# Designing a nanobody against a DUF2849 protein

The target is a DUF2849 domain-containing protein from Alphaproteobacteria.

Target sequence: MAKKLKGDFFYLTANDLKTGSVVYYCNKKWSRQLSQAIKISREELDKYEKIAENYERNCHIISHFFVELDEIGNIRKIRDKIRQTGITFKL

Starting nanobody, numbered sequentially along the chain: QLQLVESGGGLVQAGGSLRLSCTASGSTTAMGWFRQGPGKEREFVAVINLRRGRTYYVDSVKGRFTISRDNAKNTLYLQMNSLKSEDTAVYYCAAFLPLYYRPEVYWGKGTRVTVSS

Predicted structure:
């Protein structure tokens, strides 16, 4: 489950089921503001996977995944940075 | 742009069945069905998480409705059994994207389902 993820820290993200908006987990709630997201350690990934599954089961969110962070806490992948900012790529 | 094409709506007697279809023109991370009844807000009906293969339903349709996906045809289905008058609504297909584009969710134009008593 967590074995394909790189790094030591992550954000948990999903789409809000009512609005479709990108949201981040921030301790018992979901926020559109990345600044409110909790930093999740590798050791905590199984715990937060189960938390996210419960929110999906309760129809709060859909399509959850972990955003990989680098050593200084920045988002690793350009795709995940675009999720936070909304900038559209041209193919 | 992602395009969603819905079909399968119609008039059906209570207790009957319908199958709705929605064909998507591109990749998505989740797809689902929403509905809007007369004088009501649009409400969630069913969703499939395409990465995990998991399905979720609003309580009022559990055991009666089944969401499924034909990956080869990129088509989402909603099988609706034991239909009730309260299921009367316009049914919308929705697609949640991998976040490269805005909007974050795309909606179809809807297909009308009318359940007569």
């Amino acid at each position: 489950m967590a074995k394909k993820l790189k790094g030591d820290f992550f954000y948990l993200t999903a789409n809000d089921l009512k609005t479709g908006s990108v949201v981040y987990y921030c301790n018992k709630k979901w926020s559109r503001q990345l600044s409110q997201a909790i930093k999740i350690s590798r050791e905590e990934l199984d715990k937060y996977e189960k938390i996210a599954e419960n929110y999906e089961r309760n129809c709060h969110i859909i399509s959850h995944f972990f955003v990989e962070l680098d050593e200084i806490g920045n988002i690793r992948k350009i795709r995940d940075k675009i999720r936070q900012t909304g900038i559209t790529f041209k193919l | 742009q992602l395009q969603l094409v819905e079909s399968g709506g119609g008039l059906v007697q209570a207790g009957g069945s319908l199958r709705l279809s929605c064909t998507a023109s591109g990749s998505t991370t989740a797809m689902g069905w929403f509905r809007q009844g007369p004088g009501k807000e649009r409400e969630f009906v069913a969703v499939i998480n395409l990465r995990r293969g998991r399905t979720y339903y609003v309580d009022s349709v559990k055991g009666r409705f089944t969401i499924s996906r034909d990956n080869a045809k990129n088509t989402l289905y909603l099988q609706m059994n034991s239909l009730k008058s309260e299921d009367t609504a316009v049914y919308y297909c929705a697609a949640f994207l991998p976040l490269y584009y805005r909007p974050e969710v795309y909606w179809g134009k809807g297909t009308r389902v009318t359940v007569s008593s």

Every structure and every change in binding described here is a computed estimate, not a measurement.

## Design 1: T28S, R102G, V105A

Is binding enhanced by the nanobody substitutions T28S, R102G and V105A?

Prediction: Yes, enhanced, and this design becomes the incumbent. Binder R102 rests on target G86, whereas glycine only grazes target V22. Binder A105 keeps valine's contact with target G20, and position 28 has no lasting contact either way. The nanobody shifts, and its E104 loses its packing and backbone hydrogen bond with target V22. These contacts do not explain the gain.

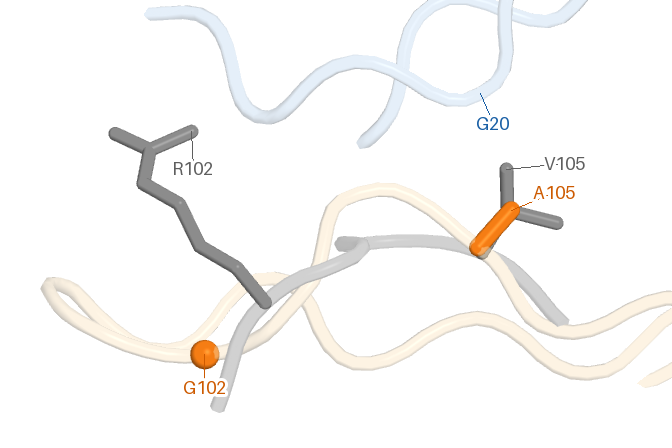
R102G and V105A near target G20, with the old binder overlaid on the new pose, old side chains gray, new ones orange and target residues blue. Throughout, dashed lines are the polar contacts of just the one model drawn; the text goes by what most predictions agree on, which may be fewer bonds.

## Design 2: F96R, E104G

Do F96R and E104G cost us anything in binding?

Prediction: Yes, a great deal, and no reliable bound arrangement emerges. In the incumbent, F96 lies against target N15, G20 and I62, while binder E104 only brushes target N15 and V22. A charged arginine probably suits that site less than an aromatic ring does.

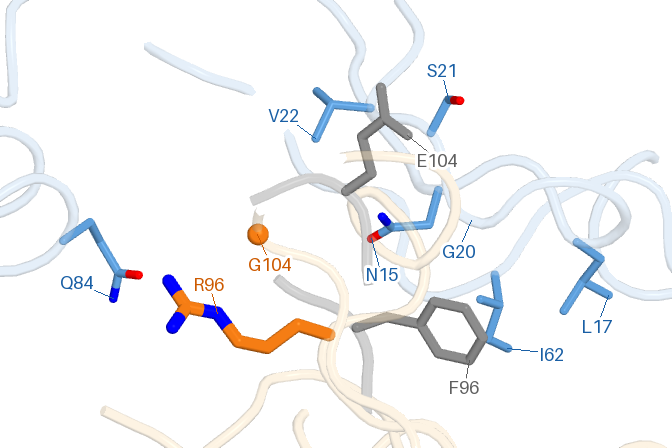
F96R and E104G overlaid on the earlier pose, near target N15, G20, V22 and I62.

## Design 3: L97V, L99T, E104I

In what direction, if any, would L97V, L99T and E104I move binding?

Prediction: Sharply downward, leaving the nanobody's placement uncertain. Beforehand, binder L97 has no regular partner, L99 skims target F65, and binder E104 skims target N15 and V22. Such light contacts do not account for the drop.

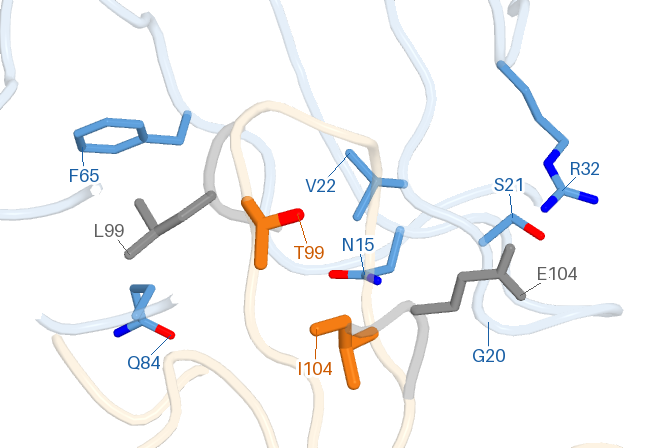
L99T and E104I overlaid on the earlier pose, near target N15, V22 and F65.

## Design 4: V47L, F96Y

Does pairing V47L with F96Y improve binding, or is it a liability?

Prediction: It is a serious liability, with no dependable complex. The incumbent's V47 sits against target L17 and I62, and its F96 also meets I62. Both replacements are larger, so crowding is plausible, but this design cannot show which is responsible.

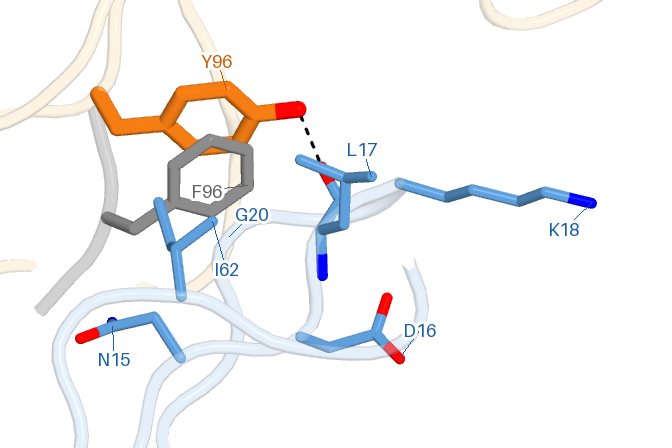
F96Y beside target N15, L17, G20 and I62.

## Design 5: F96N, E104R

Is binding enhanced by the F96N and E104R variant?

Prediction: No, greatly diminished, and its contacts cannot be assigned. Small, polar asparagine probably cannot cover target N15, G20 and I62 as phenylalanine does. The charge reversal at binder position 104, on the interface's edge, may also contribute.

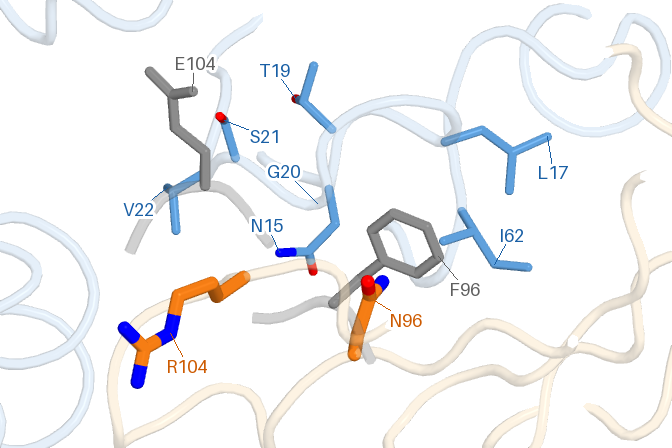
F96N and E104R near target N15, G20, V22 and I62.

## Design 6: R52D, Y101N, E104T

Do R52D, Y101N and E104T cost us any binding?

Prediction: Yes, binding weakens, and the bound position is in doubt. The incumbent's R52 forms a salt bridge with target E49 and a hydrogen bond with target H64, while its Y101 and E104 make little or no contact. Aspartate would bring a negative charge toward target E49, a likely reason for the loss.

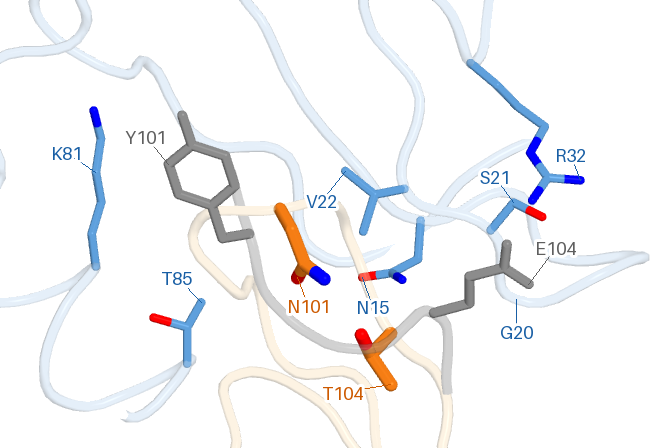
Y101N and E104T overlaid on the earlier pose, near target N15, V22, K81 and T85.

## Design 7: R51Y, Y56R

Which way, if any, would R51Y and Y56R move binding?

Prediction: Steeply downward, with no trustworthy fit. In the incumbent, R51 hydrogen-bonds to the backbone of target H64, and binder Y56 lies across target E56, R57, C59 and I62. Arginine at 56 gives up the flat ring and may be repelled by target R57, while tyrosine at 51 may miss the backbone bond.

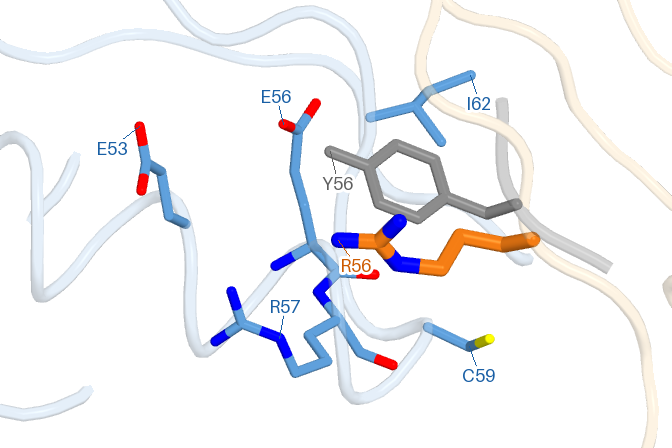
Y56R beside target E56, R57, C59 and I62.

## Design 8: F96Y, L99M

Do F96Y and L99M improve binding, or are they a liability?

Prediction: They improve binding, and both carry forward in the new incumbent. Binder Y96 keeps the ring's contacts with target N15, G20 and I62, and adds packing against target L17 and a hydrogen bond to its backbone. Binder position 99 trades a faint contact with target F65 for one with V22. As the nanobody shifts, its F34 reaches target K18.

Neither substitution can take sole credit, but tyrosine's acceptance here points to V47L as the likelier problem in design 4.

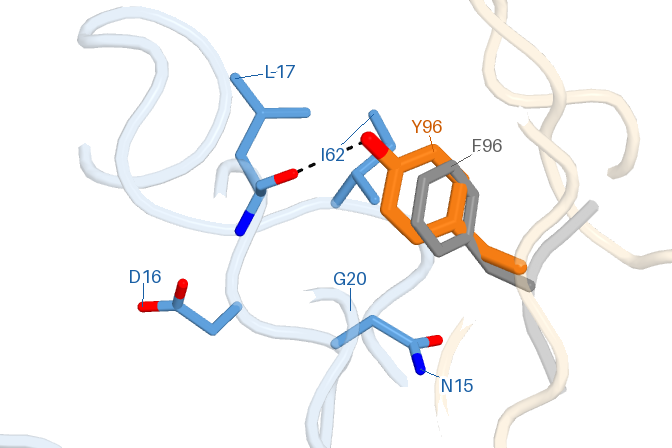
F96Y with target N15, D16, L17, G20 and I62.

## Design 9: N49R, Y100F

Is binding enhanced by N49R together with Y100F?

Prediction: No, much diminished, and the complex is poorly defined. The incumbent's N49 hydrogen-bonds to target E56, whereas its Y100 has no consistent contact. Arginine complements glutamate in charge, but may be too long for the space asparagine occupies.

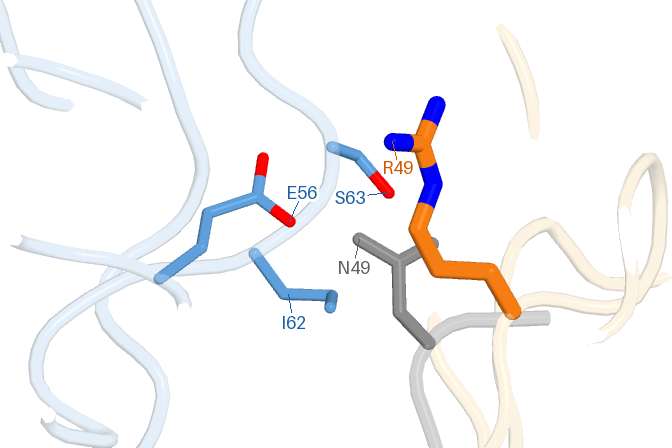
N49R beside target E56, I62 and S63.

## Design 10: Y96V, L97F

Is there a binding cost to Y96V and L97F?

Prediction: Yes, a heavy one, with no convincing placement. Valine has neither the ring nor the hydroxyl of binder Y96, so it probably cannot span target N15, L17, G20 and I62. Binder L97 hydrogen-bonds to target N15 through its own backbone, which a bulkier side chain might displace.

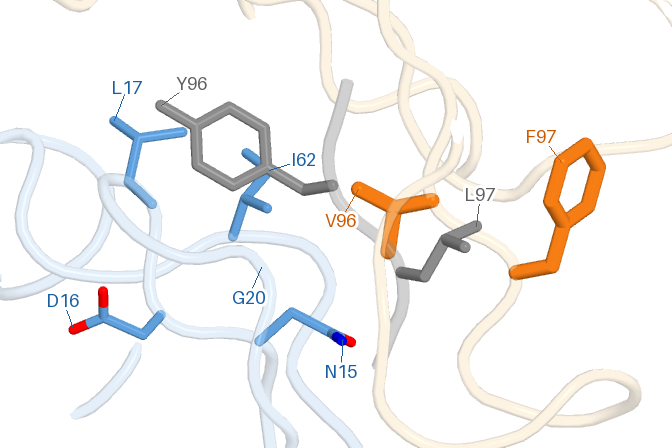
Y96V and L97F near target N15, L17, G20 and I62.

## Design 11: Y96A, A105N

In what direction, if any, do Y96A and A105N take binding?

Prediction: Far downward. Binder A96 retains only target N15, losing L17, G20, I62 and the hydrogen bond. Binder position 105 loses its light touch on target T19 and G20. Elsewhere, binder F34 leaves target L17, and binder N49 gains target I62. The missing ring is the likeliest cause, although it is not tested alone.

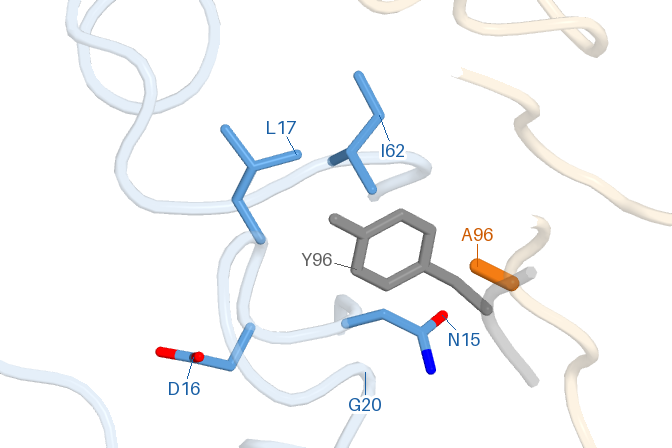
Y96A beside target N15, L17, G20 and I62.

## Design 12: R51H, Y96D, M99F

Do R51H, Y96D and M99F help binding, or are they a liability?

Prediction: They are a major liability, and the new contacts are uncertain. The incumbent's R51 and Y96 bond to the target backbone at H64 and L17 respectively, while its M99 just reaches target V22. Both bonds are at risk, and burying aspartate against target L17 and I62 is probably costly.

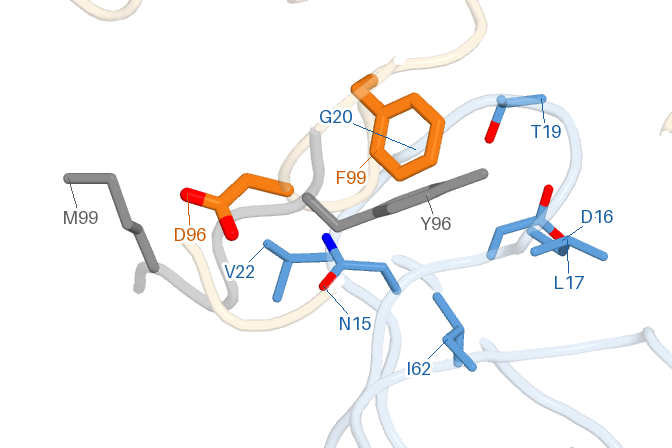
Y96D and M99F overlaid on the earlier pose, near target N15, L17, V22 and I62.

## Design 13: Y56P, A105D

Is binding enhanced by the Y56P and A105D variant?

Prediction: No, severely diminished, with no clear binding mode. Binder Y56 hydrogen-bonds to target E56 and rests against target E56, R57 and I62. Proline cannot supply that side-chain bond and may distort the strand. Aspartate also adds charge where alanine grazes target T19 and G20.

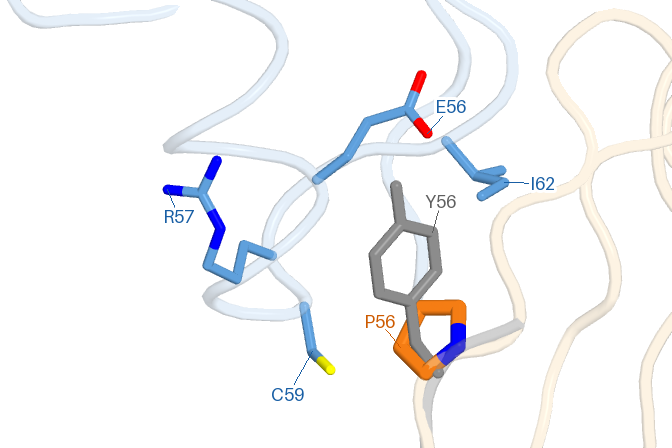
Y56P overlaid on the earlier pose, near target E56, R57, C59 and I62.

## Design 14: V47F, R54H, P98H

Do V47F, R54H and P98H cost us anything in binding?

Prediction: Yes, much is lost, and the nanobody cannot be placed reliably. Three binder contacts are at stake: V47 with target L17 and I62, the R54 salt bridge to target E53, and P98 with target F65. Crowding at binder position 47 would agree with design 4, but any of the three could matter.

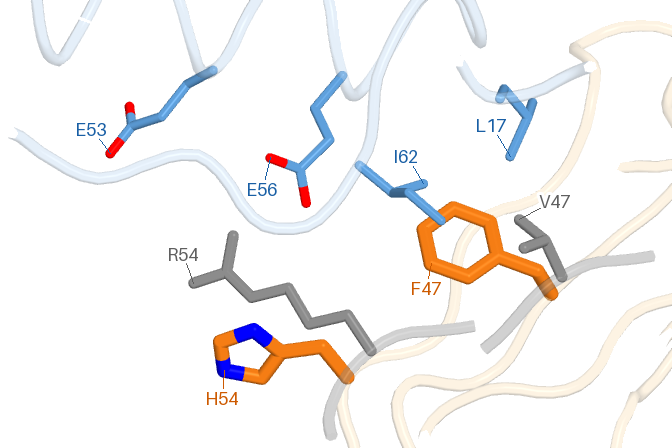
V47F and R54H near target L17, E53, E56 and I62.

## Design 15: Y96H, Y100F, A105G

Which way, if any, would Y96H, Y100F and A105G move binding?

Prediction: Strongly downward, without a settled bound structure. The incumbent's Y100 and A105 make little or no contact, so suspicion falls on position 96. Histidine is aromatic, but smaller and more polar than tyrosine, and may cover target L17 and I62 poorly.

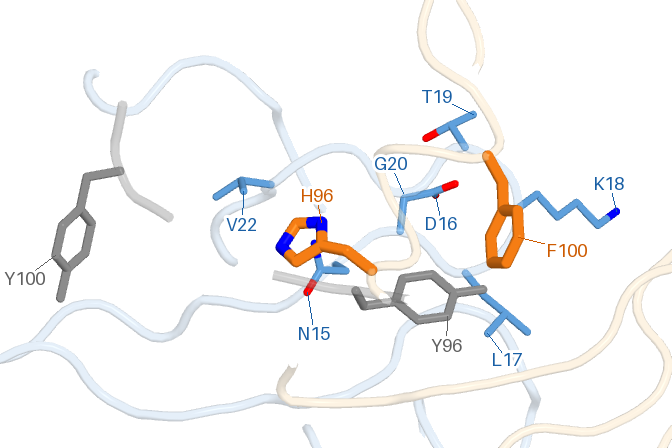
Y96H and Y100F overlaid on the earlier pose, near target N15, L17, G20 and V22.

## Design 16: Y96F, L97V

Do Y96F and L97V improve binding, or are they a liability?

Prediction: They improve binding, giving a new incumbent. Binder F96 keeps target N15 and I62 but gives up G20 and L17, including the hydrogen bond. Binder position 97 loses its backbone bond to target N15.

The nanobody also shifts. Its R52 gains a salt bridge to target E53, its Y100 meets target K77, and its Y101 backbone bonds to target Y24. Binder A30, F34 and R52 release target I62, K18 and H64 respectively. The gain may come from this rearrangement, since the substituted residues themselves lose contacts.

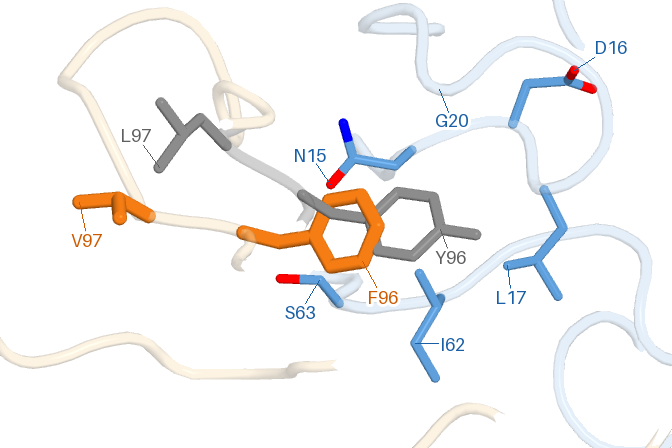
Y96F and L97V near target N15, L17, I62 and S63.

## The resulting nanobody

Design 16 is the best overall and is predicted to bind far better than the start, in a confidently modelled complex. It carries T28S, L97V, L99M, R102G and V105A, with phenylalanine restored at 96.

Final sequence: QLQLVESGGGLVQAGGSLRLSCTASGSSTAMGWFRQGPGKEREFVAVINLRRGRTYYVDSVKGRFTISRDNAKNTLYLQMNSLKSEDTAVYYCAAFVPMYYGPEAYWGKGTRVTVSS

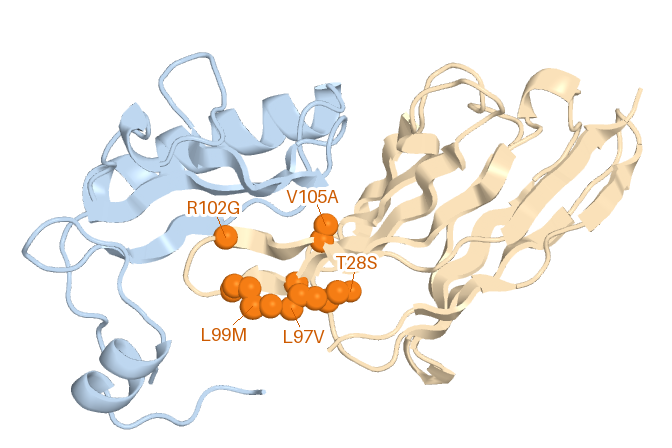
The whole final complex, with the target pale blue, the binder pale orange and side chains that differ from the start as orange spheres.

## What this target wants from a binder

The predictions favor hydrophobic cover for target L17 and I62, supplied by binder F34, F44, V47, Y56 and F96. Position 96 does best with phenylalanine or tyrosine, and every design with a smaller or charged residue there fares far worse. Position 47 appears to need a compact side chain such as valine.

Around this core, they favor hydrogen bonds from binder N49 and Y56 to target E56, and a positive binder R52 facing target E49 and E53. In the final model, binder P98 rests on target F65, and binder P103 nestles among target residues including N15, V22 and F65.

The predicted gains come from combined substitutions, mostly in the binder loop spanning 96 to 105, each time with a shift in placement. No substitution is tested alone, so the cautions are inferences: avoid enlarging binder positions 47 and 49, reversing the charge at 52, or removing the six-membered rings at 56 and 96.